# Reading a nanobody interface on a spider EF-hand protein, edit by edit

The target was an EF-hand domain-containing protein from the orb-weaving spider *Araneus ventricosus*, possibly one domain of it. EF-hand proteins are best known for binding calcium.

Target sequence: MDVLYPEESLKAYFRLLDPAGEGFISWEQLKSAMHTMGVKDVDLPIVKSGPVTEQVFVQMCQKHFERIITIKSEKD

The binder was a nanobody, a single antibody domain that reaches its target mainly through three loops, CDR1 to CDR3.

Starting nanobody: QVQLQESGGGLVQAGGSLRLSCAVSGITVSRLNMYWYRQAPGKQRELVAIIFINGNTDYADSAKGRFTISRDNTKNTVYLQMDNLKPEDTAVYYCNAVLGRTEYWGQGTQVTVSS

In silico complex, binder last:
């Protein structure tokens, strides 16, 4: 299965967002990161309280980016 | 064959600037999420900058305000402009792209910042 964001790339991005190495980020940070990656406003997660772990970050991003990637040099 | 080739590293005094280049062949650079990593001696490799397919960017806190990632589609090249360099920026810098399950890495370019 071809994916736009493999797990290791998402983990690297999580660590970029968590420079102190606490092991978690906020829901605001998750929402902001997903928006930056191109997730549409209507599909962004509702901000919740509590920590977002690396596992949750990866799962949430993969949920939106599971589709097979096609190189867009081909026409419709 | 997708290939990445870095250039632009070197020795620079603190406060100086360098521009790293990552020349991409085998695929149009705008079809890739492109990453700059660095690895200092004795440290883990760390992500410092991303340019996403959609053109949006993000940066590690250590790079914000000083580093700028950009993409020139006509030259099929990604850049890392590094300003106000500090000795802590001394590292080998790598560009990286992922397409499907395949990772592509450059050979790395050494950046050394003297005090």
């Amino acid at each position: 299965m071809d994916v736009l964001y493999p797990e290791e790339s998402l983990k690297a991005y999580f660590r970029l967002l968590d420079p102190a190495g606490e092991g978690f980020i906020s829901w605001e940070q998750l929402k902001s990161a997903m928006h930056t990656m191109g997730v549409k406003d209507v599909d962004l997660p509702i901000v919740k309280s509590g920590p977002v772990t690396e596992q949750v970050f990866v799962q949430m991003c993969q949920k939106h980016f599971e589709r097979i990637i096609t190189i867009k040099s081909e026409k419709d | 064959q997708v290939q990445l080739q870095e250039s632009g590293g070197g020795l620079v005094q603190a406060g100086g600037s360098l521009r790293l280049s990552c020349a991409v062949s085998g695929i149009t650079v705008s079809r890739l999420n492109m990453y700059w990593y660095r690895q200092a001696p004795g440290k883990q490799r760390e992500l410092v900058a991303i340019i996403f397919i959609n053109g949006n960017t993000d940066y590690a806190d250590s790079a914000k305000g000083r580093f700028t990632i950009s993409r020139d589609n006509t030259k099929n090249t990604v850049y890392l402009q590094m300003d106000n360099l500090k000795p802590e920026d001394t590292a080998v810098y790598y560009c990286n792209a992922v397409l499907g399950r395949t990772e592509y890495w450059g050979q790395g370019t050494q950046v050394t910042v003297s005090s």

Residues were numbered sequentially along each chain. Every structure and every binding outcome described here was computed by a prediction model, and none was measured at the bench.

In the starting pose, the nanobody sat across the target's N-terminal loop, the helix around Tyr13 and Leu16, and the stretch from His35 to Gly38. CDR2 held the middle. Its Phe52 lay against target Tyr5, Tyr13, Thr36 and Met37, its Asn54 and Asn56 hydrogen-bonded to the backbone of target Thr36, and its Asp58 hydrogen-bonded to target Tyr13. CDR1 contributed Asn33, on target Tyr5. CDR3 contributed Val98 on target Pro6 and Arg101 on target Met1. Framework residues Tyr37, Leu47 and Ala60 covered target Ala12 and Leu16.

## F52M with T57Q

This candidate carried two CDR2 edits, and was scored against the parent sequence. Its binding was predicted to be far worse, so the parent stayed. Phe52 had rested on four target residues, Tyr5, Tyr13, Thr36 and Met37, while Thr57 only grazed Thr36. The model found no reliable placement for the edited binder, so its new contacts are unknown. One plausible factor was the loss of a flat aromatic ring between two target tyrosines.

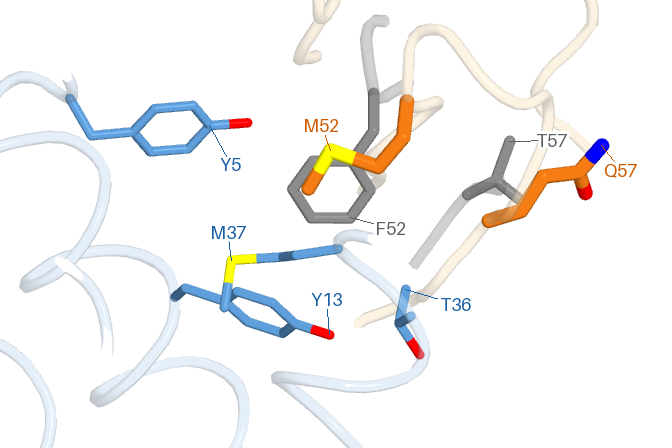
Close-up of F52M and T57Q, with the old side chains in gray, the new ones in orange and target residues Tyr5, Tyr13, Thr36 and Met37 in blue. In every panel, a dashed line is a polar contact in that particular model; the text counts only contacts that most of the models share.

## N54S with D58Y

Both edits again fell in CDR2. Predicted target affinity versus the parent sequence was far lower, and neither edit was kept. Asn54 had hydrogen-bonded to the backbone of target Thr36, and Asp58 to the side chain of target Tyr13. The model gave no trustworthy pose for the replacements. Tyrosine at 58 removed a small charged partner for Tyr13 and added bulk, which may have hurt, though the pair was never separated.

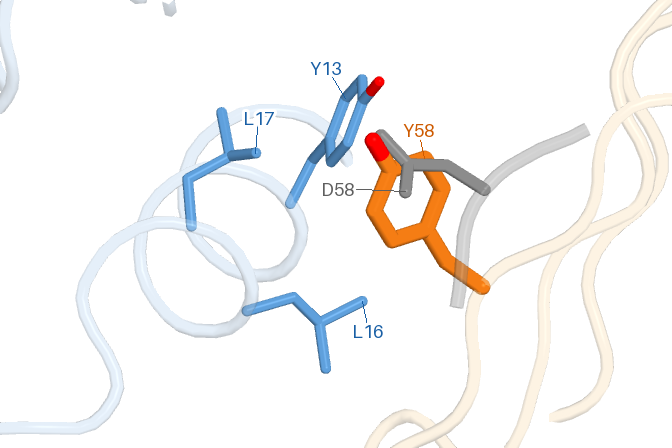
Close-up of D58Y beside target residues Tyr13, Leu16 and Leu17.

## Y35I with N54D

Introduce Y35I in CDR1 and N54D in CDR2, and what you got was a large predicted decline in binding. The parent sequence stood. Tyr35 had made only light contact with target Tyr5 and Ser9, whereas Asn54 held the Thr36 backbone. No dependable pose came back. Aspartate is close to asparagine in size but carries a negative charge and lacks the amide's NH group, so the Thr36 hydrogen bond may not have survived.

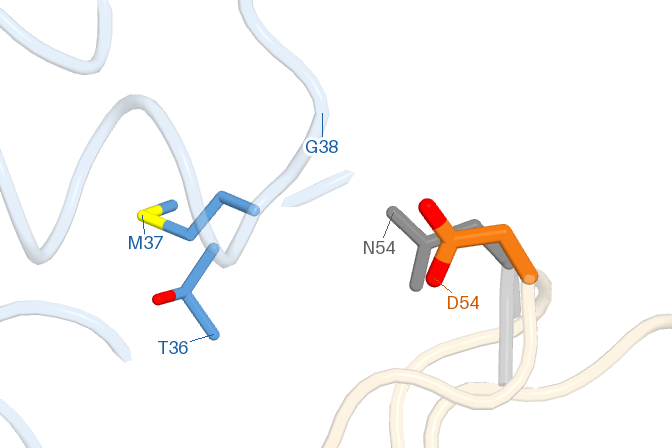
Close-up of N54D, the variant laid onto the earlier design's pose, with target residues Thr36, Met37 and Gly38.

## F52A with I53L

For these neighboring CDR2 edits, binding was predicted to deteriorate sharply versus the parent sequence, which was retained. Alanine at 52 took away nearly all of the side chain that had covered Tyr5, Tyr13, Thr36 and Met37 on the target. Ile53 had only brushed target Leu4. The variant's own pose was too uncertain to read, but the lost aromatic surface was the likelier problem.

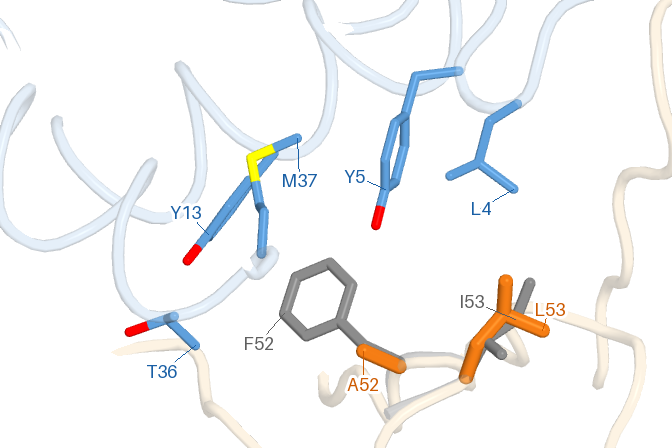
Close-up of F52A and I53L, the variant laid onto the earlier design's pose, with target residues Leu4, Tyr5, Tyr13, Thr36 and Met37.

## L32A with G100W

This candidate paired a CDR1 edit with a CDR3 edit. Scored against the parent sequence, its binding was predicted to be better, and it became the new parent. Position 32 touched nothing steadily on the target before or after. Gly100 had lightly met target Val3, Pro6 and Ile69; Trp100 lightly met Met1, Asp2 and Leu4. A large hydrophobic ring near the target's N-terminal loop may have helped, but the modelled contacts were slim, and L32A was not tested apart from it.

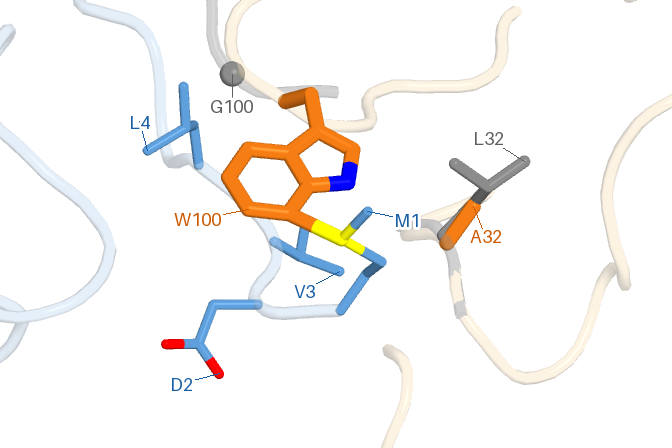
Close-up of G100W and L32A beside target residues Met1, Asp2, Val3 and Leu4.

## N33P, I53S and W100G

Three edits came together here, one in each CDR, with W100G restoring the glycine. Predicted affinity for the target was far lower than the parent's, and nothing was carried forward. Pro33 still lay on target Tyr5 but lost Asn33's hydrogen bond to it. Gly100 kept only faint contact with target Leu4 and Pro6, and the binder's Asp61 came away from target Pro19. The loss of tryptophan bulk may have contributed, but the three edits could not be told apart.

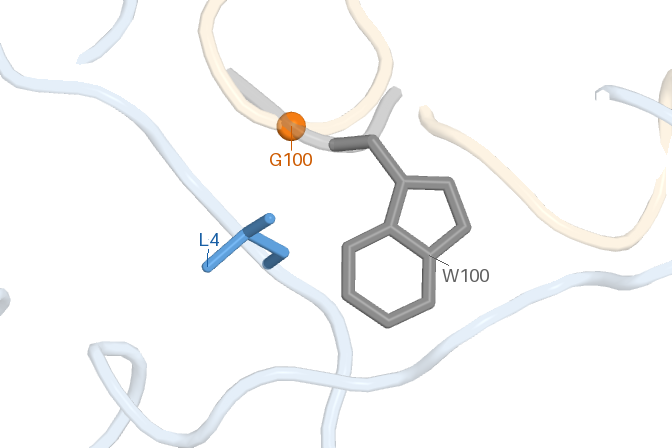
Close-up of W100G, the old binder laid onto the new pose, with target residue Leu4.

## I50D with I53H

Introduce I50D and I53H, both in CDR2, and what you got was a predicted decline in binding, and a large one. The parent sequence remained. Ile50 had been packed against target Tyr13, while Ile53 had no lasting contact at this stage. The edited pose could not be trusted. Burying a charged aspartate where a greasy isoleucine had met an aromatic ring was a likely cost.

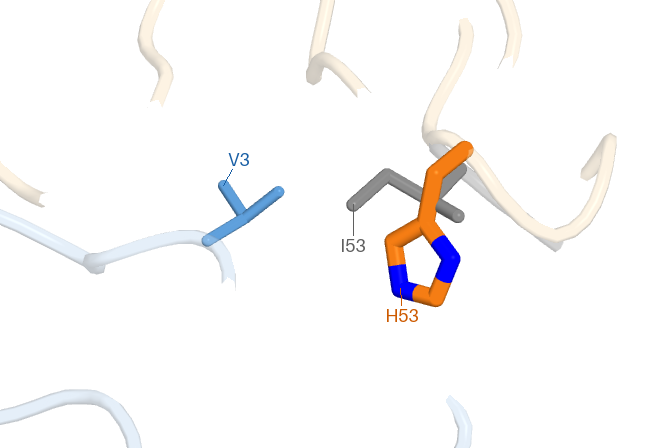
Close-up of I53H, the variant laid onto the earlier design's pose, with target residue Val3.

## I50V, I53T and D58E

With these three CDR2 edits, binding was predicted to fall far below that of the parent sequence, which was kept. Two of the positions, 50 and 58, had both worked on target Tyr13. Valine is slightly smaller than isoleucine, and glutamate keeps aspartate's charge on a longer chain. These are mild changes on paper, and without a reliable pose the contacts did not explain so large a drop. A tight fit around Tyr13 would be consistent with it.

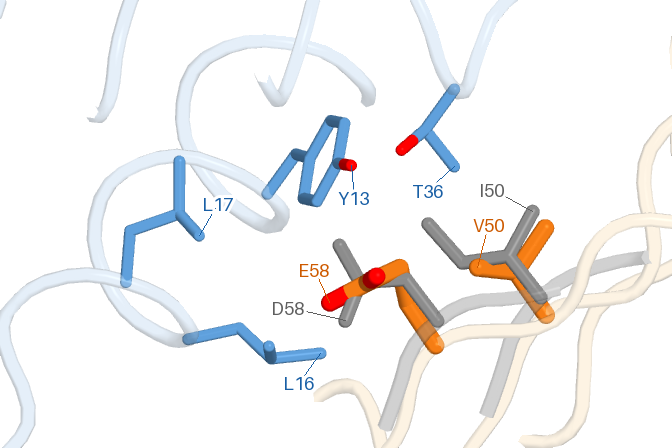
Close-up of D58E and I50V beside target residues Tyr13, Leu16, Leu17 and Thr36.

## I53R with R101Y

This candidate, with one edit in CDR2 and one in CDR3, was scored against the parent sequence. Its binding was judged far worse by the model, and the parent stayed. Neither original residue had a steady contact in that parent. Arg53 found none either, while Tyr101 settled on target Leu4. So the list of contacts actually grew, and it did not explain the result.

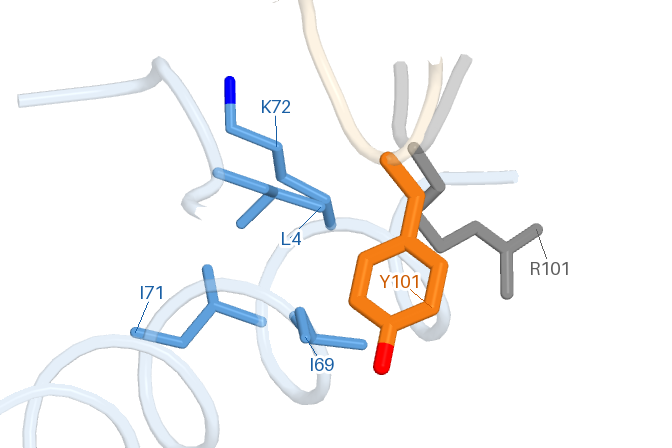
Close-up of R101Y beside target residues Leu4, Ile69, Ile71 and Lys72.

## A32L with R101Y

Here R101Y returned, alongside a reversal to leucine at CDR1 position 32. Predicted target affinity versus the parent sequence was lower, though not drastically so, and the parent held its place. Tyr101 again lay on target Leu4, and the binder's Glu103 gained contact with target Pro6. Leu32 touched nothing steadily. Once more, added contacts came with a poorer prediction, and the model's pose offered no clear reason.

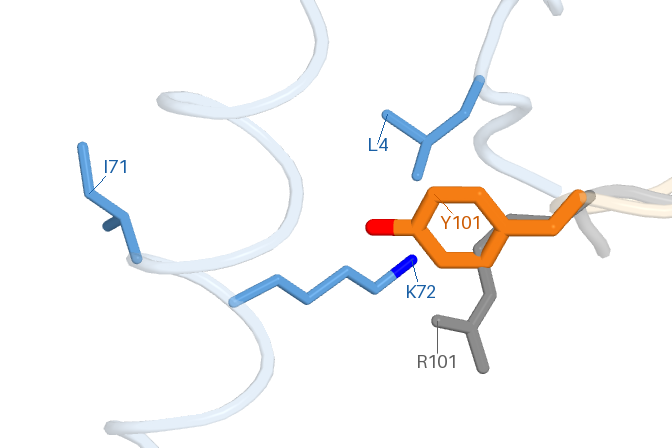
Close-up of R101Y beside target residues Leu4, Ile71 and Lys72.

## I53L, N54L and R101L

Introduce leucine at all three positions, two in CDR2 and one in CDR3, and what you got was a large predicted loss of binding. The parent sequence was unchanged. Of the three, only Asn54 had held a steady contact, its hydrogen bond to the Thr36 backbone. A leucine side chain cannot hydrogen-bond, which probably mattered, although the uncertain pose and the two companion edits left room for doubt.

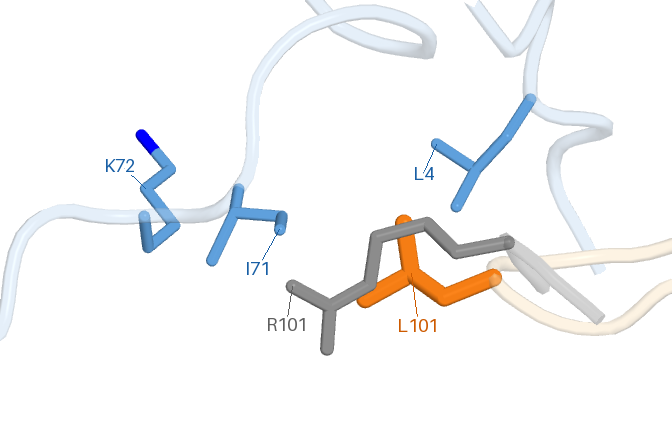
Close-up of R101L, the variant laid onto the earlier design's pose, with target residues Leu4, Ile71 and Lys72.

## A32V with I53L

For this CDR1 and CDR2 pair, binding was predicted to weaken versus the parent sequence, by a plain rather than a large margin. The parent was kept. Val32 had no steady target contact, just like Ala32. Leu53 did gain one, against target Leu4. A new hydrophobic contact was therefore not enough, and the interface gave no obvious explanation.

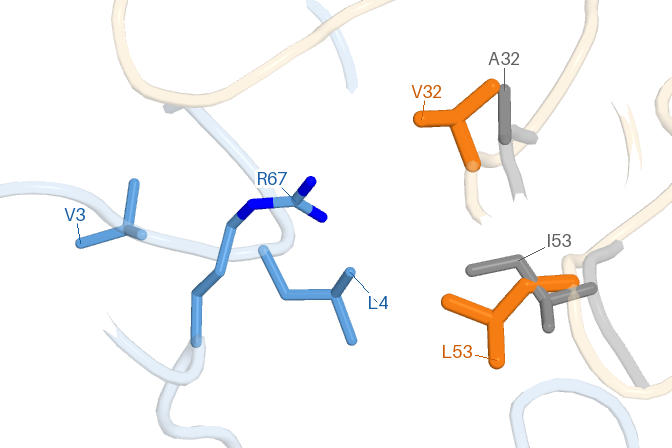
Close-up of I53L and A32V beside target residues Val3, Leu4 and Arg67.

## Y35F with E103D

This candidate combined a CDR1 edit with a CDR3 edit. Its binding was predicted to be better than that of the parent sequence, so both edits were carried forward. Tyr35 had just grazed target Ser9; Phe35 lay firmly on Tyr5 and Ser9. Glu103 had sat near target Glu8, a like charge, whereas the shorter Asp103 packed against Pro6. Binder residues Val98 and Trp100 also gained contacts, with target Tyr5 and Asp2. Losing the polar hydroxyl may have suited position 35, but the two edits shared the credit.

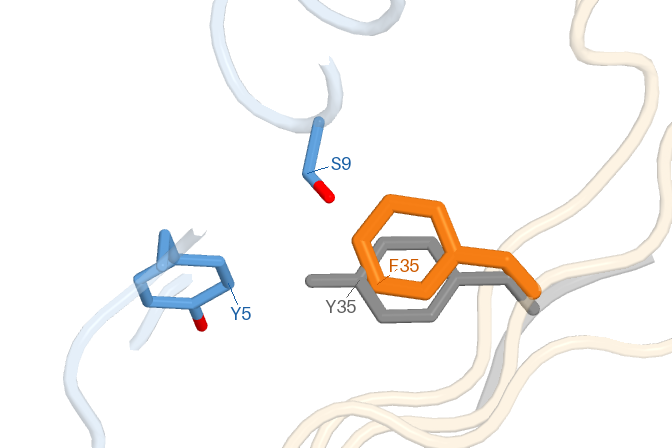
Close-up of Y35F beside target residues Tyr5 and Ser9.

## F52L with Y59R

Both edits lay in CDR2. Predicted target affinity versus the parent sequence was far lower, and the parent stayed. Leu52 still covered target Tyr5, Thr36 and Met37 but let go of Tyr13. Position 59 only skimmed target Leu16 in either form. Elsewhere, Asn33 lost its hydrogen bond to Tyr5, Phe35 lost its packing there, and Leu47 left Tyr13. Leucine is hydrophobic but not aromatic, so it was probably a poor stand-in for phenylalanine.

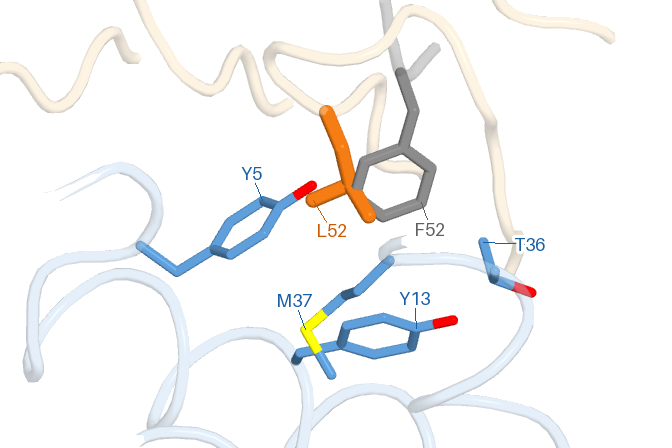
Close-up of F52L beside target residues Tyr5, Tyr13, Thr36 and Met37.

## T28S, N33P and D103S

Introduce these three edits, two in CDR1 and one in CDR3, and what you got was a predicted improvement in binding. The candidate became the parent sequence. Position 28 touched nothing steadily. Pro33 gave up the hydrogen bond to target Tyr5 but packed on both Val3 and Tyr5. Ser103 touched Pro6 and Ser9 only lightly. Around them, Ile53 reached target Val3, Trp100 reached Leu4, and Arg101 formed a salt bridge with Glu66, while Phe35 lost Ser9. Proline's compact hydrophobic surface may have suited this spot, though the edits were not separated.

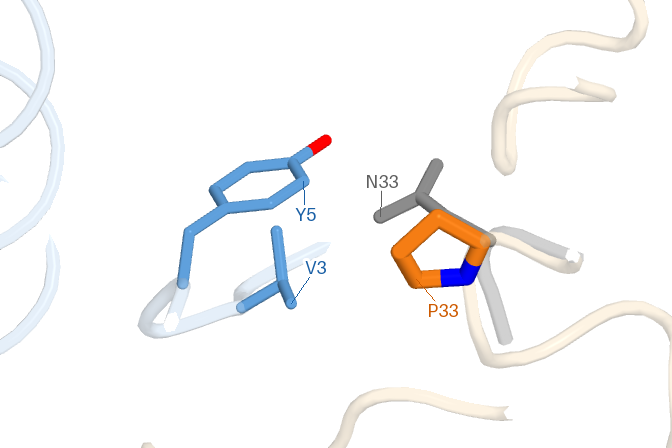
Close-up of N33P beside target residues Val3 and Tyr5.

## F35Y with W100G

This candidate reversed two earlier edits at once. Binding was predicted to deteriorate badly versus the parent sequence, which was retained. Tyr35 moved from target Tyr5 to Ser9. Gly100 barely met Val3, Leu4 and Pro6, where Trp100 had packed on Leu4 and Ile69. The binder's Val98 also lost Tyr5, and Arg101 lost its contacts with Leu4. The missing tryptophan surface was a likely part of the cost.

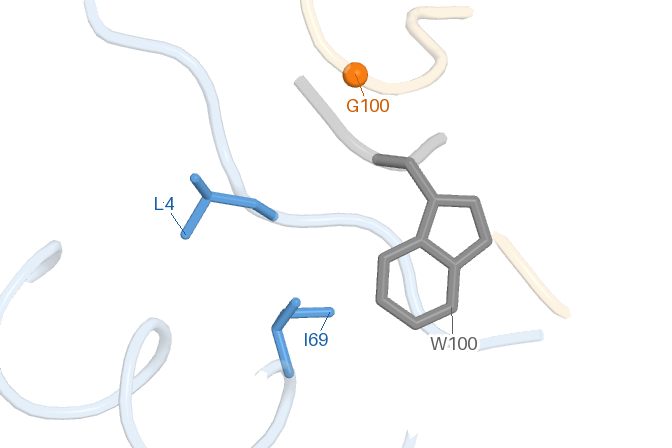
Close-up of W100G beside target residues Leu4 and Ile69.

## I53R with R101S

One edit fell in CDR2 and one in CDR3. Scored against the parent sequence, the candidate was predicted to bind worse, by a plain margin, and the parent stayed. Arg53 exchanged Ile53's packing on target Met1 and Val3 for a salt bridge with Asp2. Ser101 kept the backbone-to-backbone hydrogen bond with Leu4 but lost the salt bridge to Glu66 and the packing around it. Serine is short and uncharged, so it could not replace that bridge.

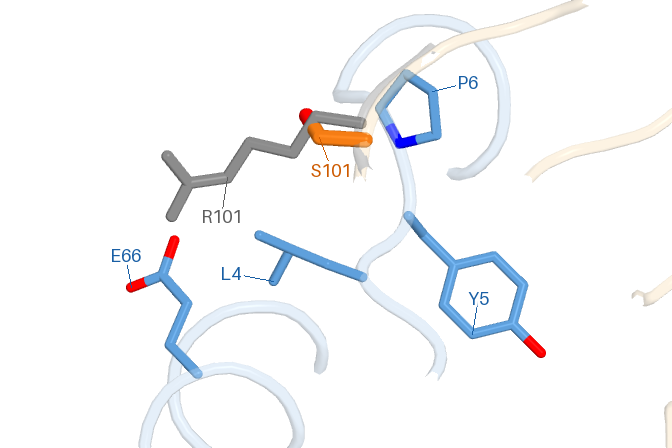
Close-up of R101S beside target residues Leu4, Tyr5, Pro6 and Glu66.

## The best design and what this target wants

The overall best was the candidate that brought in T28S, N33P and D103S on top of L32A, G100W and Y35F. Its binding was predicted to be far better than the starting design's, with a confidently modelled interface.

Final sequence: QVQLQESGGGLVQAGGSLRLSCAVSGISVSRAPMFWYRQAPGKQRELVAIIFINGNTDYADSAKGRFTISRDNTKNTVYLQMDNLKPEDTAVYYCNAVLWRTSYWGQGTQVTVSS

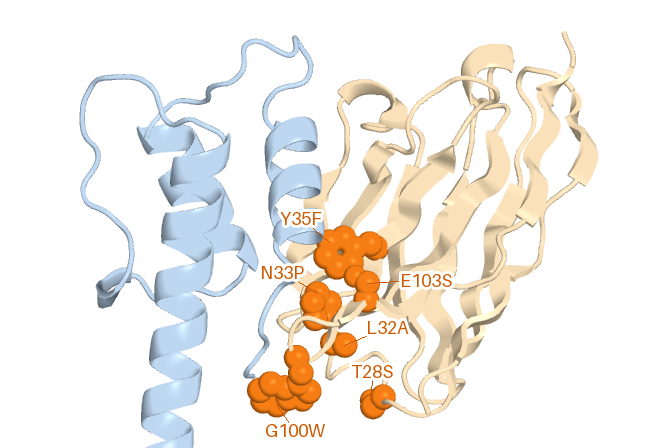
The whole final complex, with the target in pale blue, the binder in pale orange and the side chains that differ from the start as orange spheres.

The predictions favored leaving the center of CDR2 alone. Position 52 wanted phenylalanine: methionine, alanine and leucine all came with large predicted losses. Position 54 wanted asparagine, for the Thr36 backbone, and position 58 wanted aspartate, for Tyr13. Isoleucine at 50 suited Tyr13 better than aspartate or, it seemed, valine. Every one of those edits had company, so the blame stays shared, but the pattern was consistent.

Around the target's N-terminal loop, the predictions favored hydrophobic surface: tryptophan at 100, phenylalanine at 35, and isoleucine at 53, where no substitute appeared in an improved candidate. Proline at 33 depended on its setting, accompanying a large loss in one candidate and a gain in another. Arginine at 101 looked worth keeping for Glu66, and a smaller residue than glutamate at 103 avoided a like charge near Glu8.

What to avoid, then, was trimming the aromatic residues, placing charge against Tyr13 at position 50, or disturbing the polar grip on Thr36. Nor was it safe to count contacts alone, since several candidates gained some and were still predicted to bind less well.